# Mutational analysis of a minibinder against a beta/gamma crystallin

The target is a beta/gamma crystallin from Roseobacteraceae.

Target sequence: MQKVYVLAGVVALVACSNGMSTVSATPVTVEPGELFWAKNTMAERTGRPGGAQFRNMFVADLSNGDRVYCGEMKVSDGQNSFQGYVPFYMRHSRSVVKAVNWSPESADFSERKCGEARSGQLRINEL

Starting binder sequence: SELERRAARYKARLRDLLRAQPPTLFPPRSSSSGSPAAKAERAAEFERLKELYEETLRKLQRVEAEIERERRAAAQ

This is the structural model for those sequences.
């Protein structure tokens, strides 16, 4: 009778692969060059490089080494250029944008994630 | 059209510049990154990259304005 067989190993592998983790978030003051990069990265993701206005931005370091950029943005597009600012959320690893939300449809998600970052803990999907 | 192909090339350049920049904009956590000379060199490099980005963006905006003018002229 084998006590160390398959079941323990299978359960451990499944549990480790769910991809969710909670990280600590610490607000940081960043150089103007980083804000320039973050703003232009957000604008490029909307399809309108240079076509967005930003306000109330903050940046946080995550304990896993990522950074989070939060704030409000207004896309100067003909359809919605007068709709006002909507919350945005971007999480970035050293070389890869990991998450981006900028639209009115995802505004509740962006507010929730940015509120988590302000509170000091953020739940992220590593997958 | 020729103008739309040029706009696409400028957009690709802007995307590439943004993707190449985060290591140069985020100083590594090390004691050598805190020296005044190292900070000045990073600032100078950032200013060069920012100028290249802004110039490319201006070129894109001029092409997009021309596309829009042609579109409006065609619509009367």
């Amino acid at each position: 009778m084998q006590k160390v067989y398959v079941l323990a190993g299978v359960v451990a592998l499944v549990a480790c692969s769910n991809g969710m983790s909670t990280v600590s978030a610490t607000p940081v003051t960043v150089e103007p060059g980083e804000l320039f990069w973050a703003k232009n990265t957000m604008a490029e993701r909307t399809g309108r490089p240079g076509g967005a206005q930003f306000r109330n931005m903050f940046v946080a370091d995550l304990s896993n080494g990522d950074r989070v950029y939060c704030g409000e943005m207004k896309v100067s597009d003909g359809q919605n250029s007068f709709q006002g600012y909507v919350p945005f959320y971007m999480r970035h690893s050293r070389s890869v944008v990991k998450a981006v939300n900028w639209s009115p449809e995802s505004a509740d998600f962006s507010e929730r994630k940015c509120g988590e970052a302000r509170s000091g803990q953020l739940r992220i999907n590593e997958l | 059209s020729e103008l739309e192909r040029r706009a696409a090339r400028y957009k690709a350049r802007l995307r590439d510049l943004l993707r190449a920049q985060p290591p140069t904009l985020f100083p590594p956590r090390s004691s050598s990154s805190g020296s005044p000379a190292a900070k000045a060199e990073r600032a100078a490099e950032f200013e060069r990259l920012k100028e290249l980005y802004e110039e490319t963006l201006r070129k894109l905006q001029r092409v997009e304005a021309e596309i829009e003018r042609e579109r409006r002229a065609a619509a009367q």

Every structure and binding effect described here is a computational prediction rather than a measurement.

## R15Y

The R15Y mutant is predicted to bind far more weakly than the starting design, which serves as the baseline until a mutant improves on it. In the binder's first helix, R15 lies against target E44 and forms a salt bridge with it. Uncharged tyrosine instead meets target W37 and hydrogen-bonds to N40. The binder shifts, and its L18 loses a backbone hydrogen bond to target W37. Binder K11 takes over the salt bridge, apparently without making up the loss.

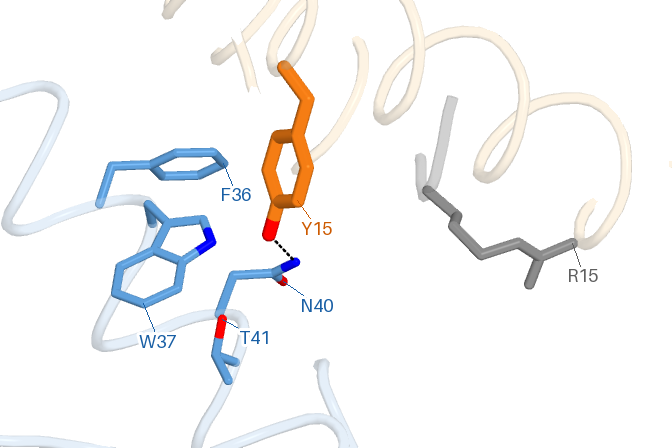
R15Y, with the old binder laid onto the new pose, showing the old side chain in gray, the new in orange and target F36, W37, N40 and T41 in blue. Throughout, dashed lines are the polar contacts of just the one model drawn; a bond that most other predictions lack is treated as absent in the text.

## K11S+F46N+E54Y

With K11S+F46N+E54Y swapped in, the design ends up a weaker predicted binder. In the binder's second helix, F46 gives up its packing against target G33 and F36 for an asparagine hydrogen bond to W37, while Y54 settles against target F36. In the first helix, S11 loses the lysine's faint contact with target G47 and P49. The pose shifts and binder L18 again loses its backbone hydrogen bond, but no single mutation can be blamed.

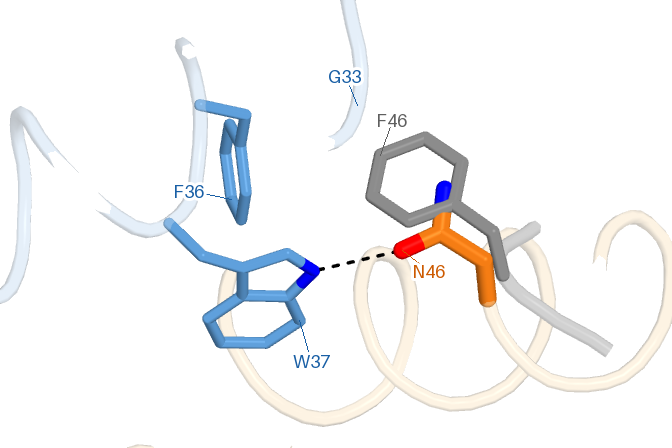
F46N beside target G33, F36 and W37.

## K11G+L60K

K11G+L60K amounts to a severe downgrade in predicted binding. In the baseline, binder K11 grazes target G47 and P49, and L60 rests on P49 from the second helix. The mutant cannot be placed reliably on the target, so its contacts offer no explanation. Glycine may destabilize the first helix, and lysine puts a charge at a nonpolar contact.

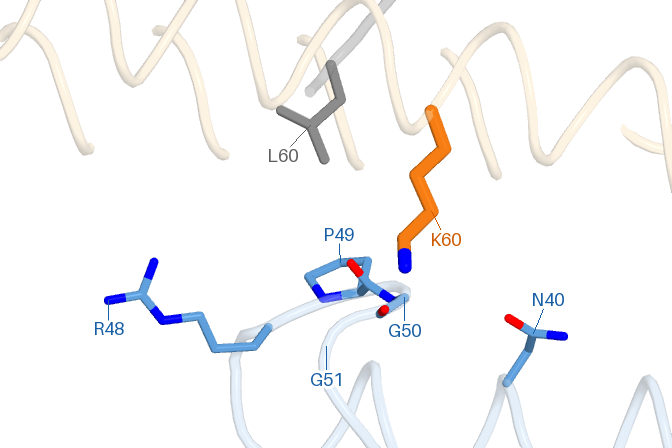
L60K, laid onto the baseline pose, near target N40, R48, P49 and G50.

## L60N

One would expect the L60N mutant to bind about as tightly as the baseline, which is retained. The polar asparagine makes no steady contact where leucine met target P49. This packing therefore seems dispensable, and its loss alone is unlikely to explain the result for K11G+L60K.

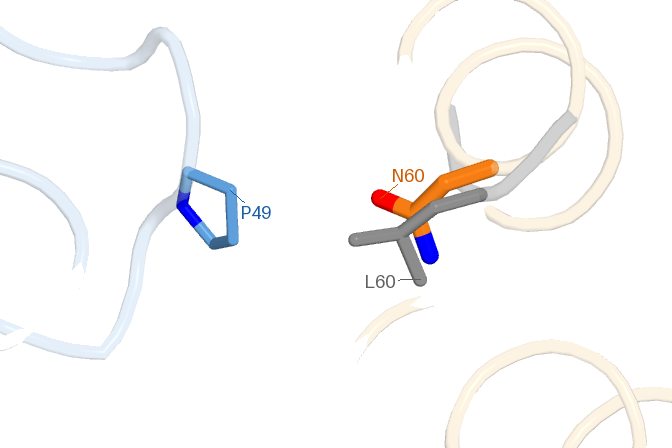
L60N beside target P49.

## R15K+F46L+K50L

The R15K+F46L+K50L mutant is expected to show much weaker binding than the baseline. It alters the binder's salt bridge to target E44 together with two second-helix contacts on target F36, and no dependable pose emerges. Lysine keeps the charge of R15 but lacks its broad guanidinium group, while the leucines replace an aromatic ring and a long, flexible side chain. Any of these changes could contribute.

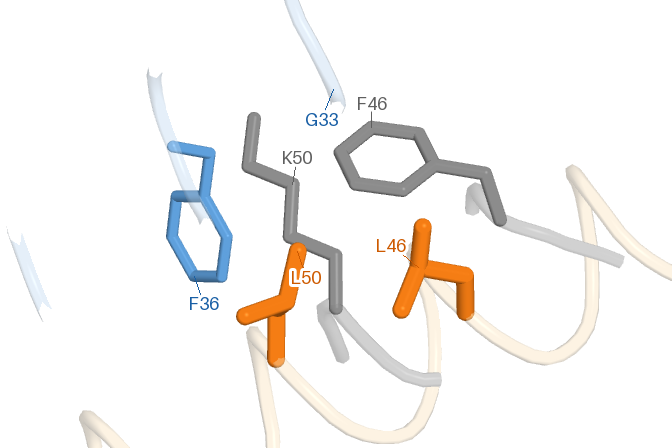
K50L and F46L, laid onto the baseline pose, with target G33 and F36.

## L25M+L57Y

The computed effect of L25M+L57Y on binding is strongly negative. In the baseline, L25 at the end of the binder's first helix only brushes target G33 and W37, whereas L57 in the second sits against the target loop at P49 and G50. A tyrosine may be too bulky there, although the mutant's placement is uncertain and the methionine could share responsibility.

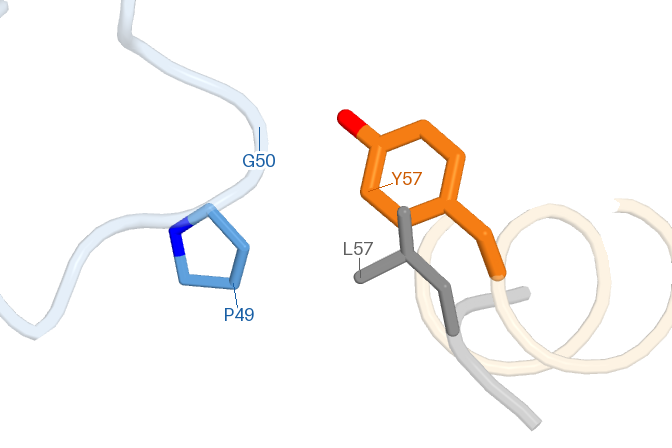
L57Y beside target P49 and G50.

## L14M+F26Q+E54Y

For L14M+F26Q+E54Y, predicted binding is weaker than that of the baseline. The pose shifts, though binder M14 keeps the contact with target P49 and Y54 lies against target F36. In the binder's loop, F26 had covered target E34 and W37, whereas glutamine only skims W37, Y69, H92 and R94. Lost aromatic packing is a plausible cause, but it is not tested alone.

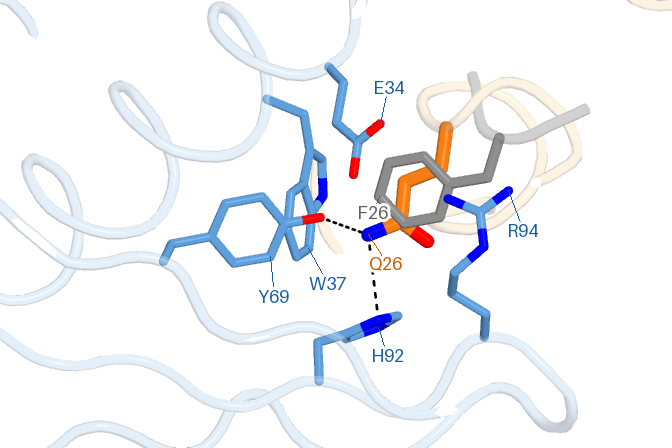
F26Q among target E34, W37, Y69, H92 and R94.

## F26Y+E54N

Introducing F26Y+E54N leaves a far weaker binder in the prediction. Tyrosine adds just a hydroxyl to the loop ring that meets target E34 and W37, and asparagine replaces a glutamate with only marginal contact to target F36. The hydroxyl may be hard to accommodate, or asparagine may weaken the binder's second helix. Without a trustworthy pose, the question stays open.

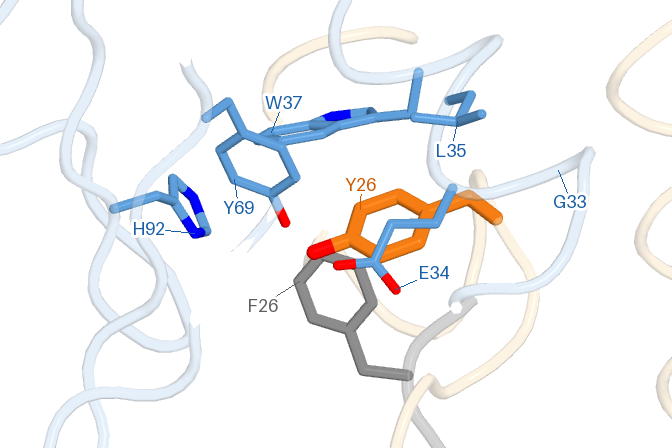
F26Y, laid onto the baseline pose, near target E34, W37, Y69 and H92.

## L14W

L14W represents a major downgrade in modelled binding. L14, in the binder's first helix, lies against target P49, and with tryptophan there the complex has no well-defined arrangement. As the only mutation, it accounts for the loss, probably because the large indole does not fit a space suited to leucine.

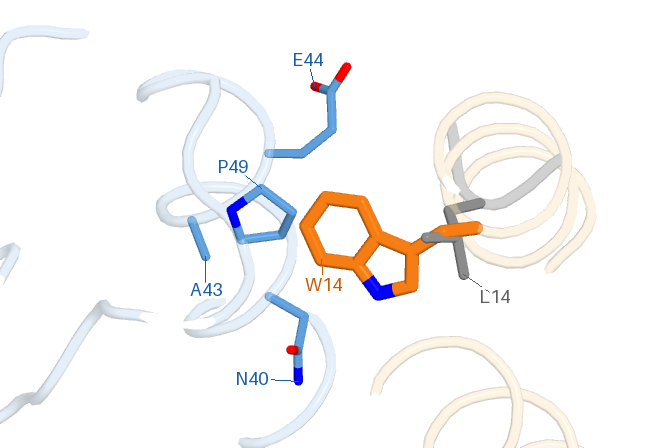
L14W with target N40, A43, E44 and P49.

## P23Y+R29A

Compared with the baseline, P23Y+R29A would be expected to bind more tightly. Neither new side chain makes much contact: Y23, late in the first helix, grazes target S95 where proline grazed R94, and A29 in the loop lightly touches target R94. The gains lie elsewhere, as binder Q21 meets target W37 and binder F26 reaches target H92 and R94. Removing a proline may let this segment settle better, though the two mutations are not separated. Both enter the baseline.

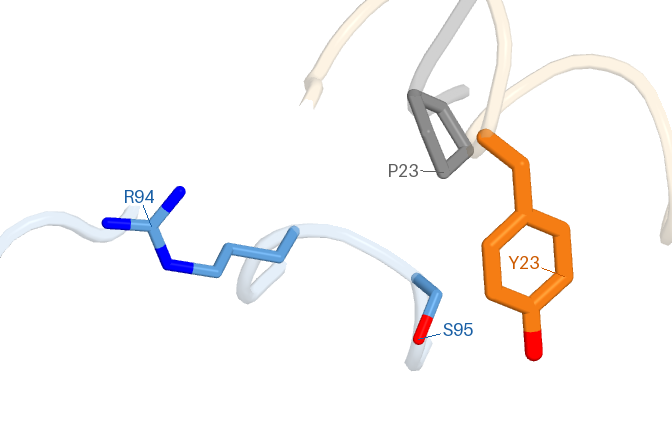
P23Y beside target R94 and S95.

## A29D

The A29D mutant is predicted to show weaker binding than the new baseline, so alanine stays. An aspartate in the binder's loop might seem a natural partner for target R94, but it forms no salt bridge and, like alanine, makes only glancing contact. The contacts do not explain the decline.

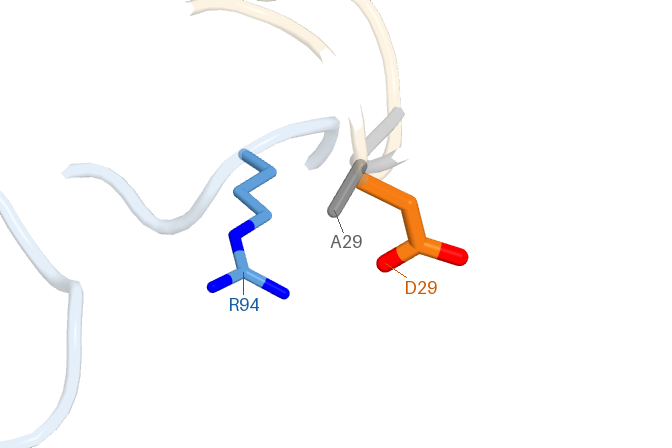
A29D beside target R94.

## P22K

The predicted effect of P22K on binding is positive. Near the end of the binder's first helix, lysine preserves the proline's packing against target W37 and S95 and adds a hydrogen bond to the S95 backbone. That bond, or relief from proline's rigidity, may outweigh the lost contact between binder Q21 and target W37. P22K joins the baseline.

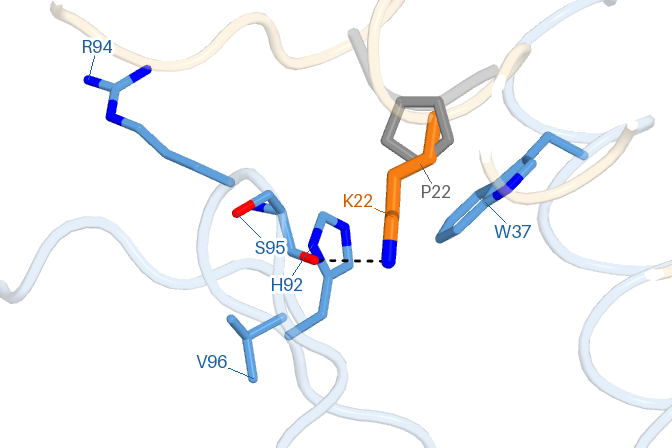
P22K among target W37, H92, R94, S95 and V96.

## K22F+A29R+E64L

In the case of K22F+A29R+E64L, computed binding is stronger than that of the baseline. Binder F22 gives up the lysine's hydrogen bond but spreads its ring across target W37, H92, R94, S95 and V96, while binder Y23 now bonds to the S95 backbone. In exchange, binder F26 loses its packing with target W37 and R94, and binder K11 its hydrogen bond to the backbone of target G47.

The restored R29 brings a like charge near target R94, and L64 in the second helix makes no lasting contact. The broader packing of F22 is thus the likeliest source of the gain, although this mutant alone cannot establish that. All three mutations are carried forward.

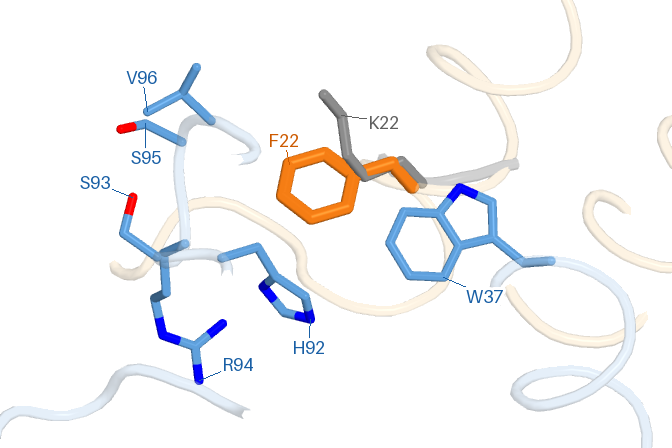
K22F with target W37 and the stretch from H92 to V96.

## Q21M+Y23S+F26H

Substituting Q21M+Y23S+F26H yields a weaker predicted binder. Binder S23 loses the tyrosine's hydrogen bond to the backbone of target S95. Where binder F26 pressed against target E34, R67 and H92, the more polar histidine only skims E34, R67 and Y69. New contacts, from binder M21 to target F36 and from binder Y53 to target N40 through a hydrogen bond, seem insufficient to compensate.

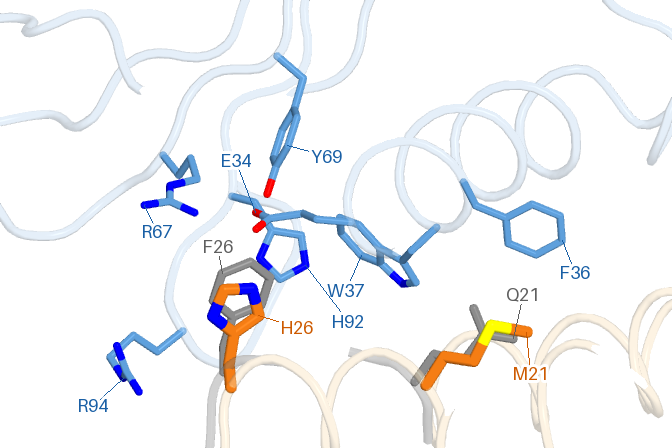
F26H and Q21M with target E34, F36, W37, R67, Y69 and H92.

## L14E+Q21S+L25D

L14E+Q21S+L25D is best read as a steep downgrade in expected binding. In the baseline's first helix, L14 rests on target P49, L25 lies against target E34 and W37, and Q21 brushes target F36 and W37. The mutant has no reliable pose, but carboxylates would be costly to bury at nonpolar contacts, and D25 could also be repelled by target E34.

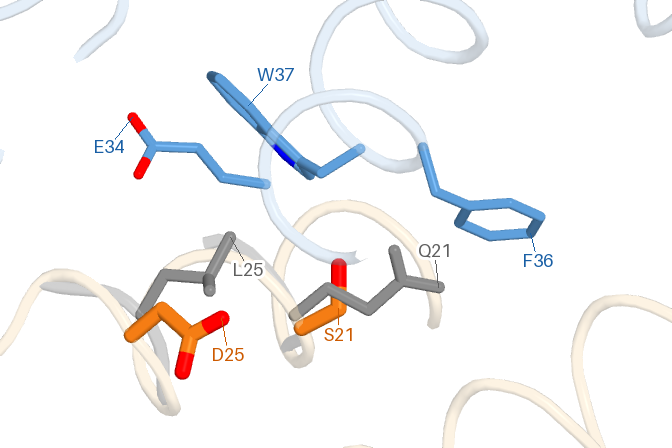
L25D and Q21S, laid onto the baseline pose, with target E34, F36 and W37.

## F22Y

One would expect F22Y to bind more weakly than the baseline. The tyrosine retains contact with target W37, H92, R94 and S95 and gains a hydrogen bond to the R94 backbone, but no longer lies against V96. Binder Y23 also loses its bond to target S95, and binder F26 its packing with target H92. Satisfying the hydroxyl may disturb the ring and its neighbours by more than the new bond is worth.

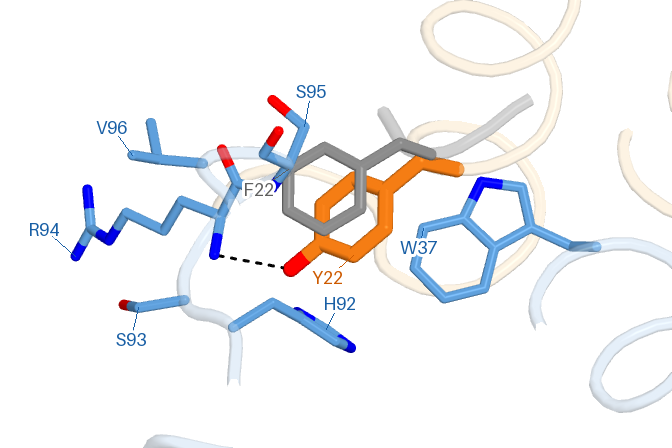
F22Y with target W37, H92, R94, S95 and V96.

## F22K

The F22K mutant should, by prediction, show weaker binding than the baseline. Lysine recovers its hydrogen bond to the backbone of target S95, and binder F26 returns to target W37. However, position 22 loses target H92, R94 and V96, and binder Y23 loses its own bond to S95. Because R29 and L64 remain, this reversal isolates position 22 and supports a role for phenylalanine in the earlier gain.

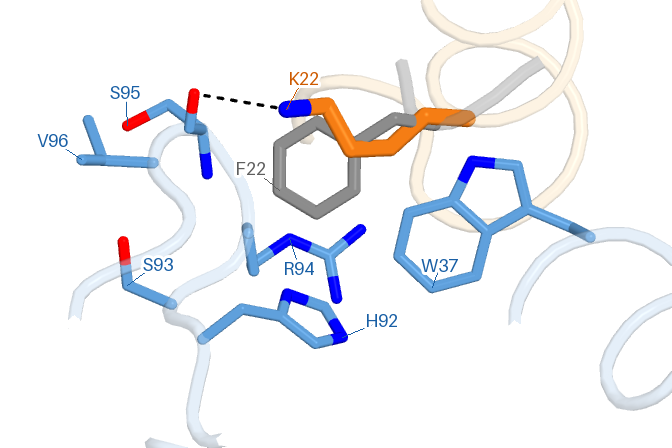
F22K beside target W37 and residues H92 to V96.

## R15N+L18W

The modelled effect of R15N+L18W on binding is strongly negative. In the first helix, the short, neutral N15 loses the salt bridge to target E44 and finds no stable partner. Binder W18 keeps the backbone hydrogen bond to target W37, but trades packing against N40 and E44 for W37, T41 and V97, with a hydrogen bond to T41. Binder L14 also leaves target P49, and Y23 loses its bond to target S95. As with R15Y, losing the arginine may be costly, though the tryptophan's bulk could matter too.

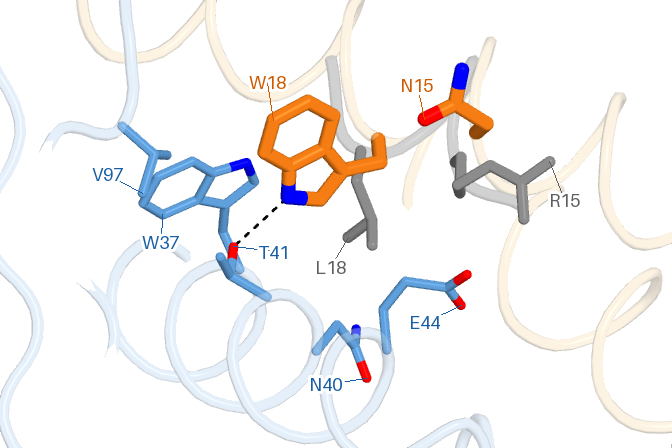
L18W and R15N with target W37, N40, T41, E44 and V97.

## The final design and the preferences of the target

The best design is the baseline established by K22F+A29R+E64L. Since position 29 has returned to arginine, it differs from the start by P22F+P23Y+E64L. It is predicted to bind far better than the starting design, and its interface is modelled with confidence.

Final binder sequence: SELERRAARYKARLRDLLRAQFYTLFPPRSSSSGSPAAKAERAAEFERLKELYEETLRKLQRVLAEIERERRAAAQ

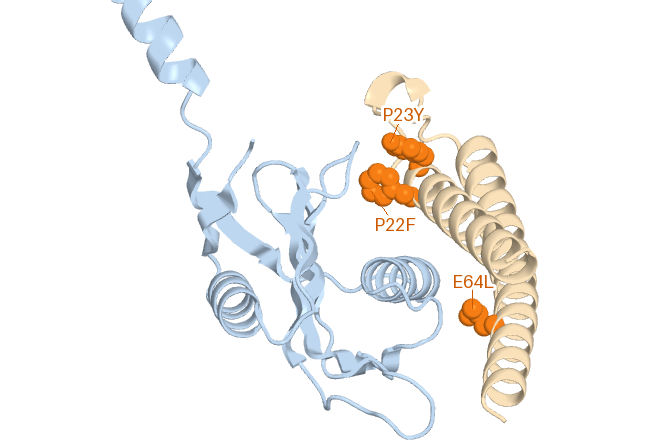
The final complex, with the target in pale blue, the binder in pale orange and the side chains that differ from the start as orange spheres.

The predictions favor a binder whose first helix carries much of the interface. This means arginine at 15 to pair with target E44, and leucine-sized nonpolar side chains at 14 against target P49, at 18 against N40 and E44, and at 25 against E34 and W37. At 22, phenylalanine spans target W37 and the H92 to V96 stretch, and outranks both lysine and tyrosine despite their hydrogen bonds. Tyrosine at 23 and phenylalanine at 26 also appear preferred, although the evidence for them, as for 18 and 25, comes from combined mutations.

In the second helix, the favored design keeps F46 against target G33, K50, Y53 and E54 around target F36, and L57 against target P49 and G50, while position 60 tolerates asparagine. The predictions argue against tryptophan at 14, tyrosine at 15 and aspartate at 29 and, less directly, against acidic residues at 14 and 25, larger rings at 18 and 57, and more polar replacements for F26 and F46.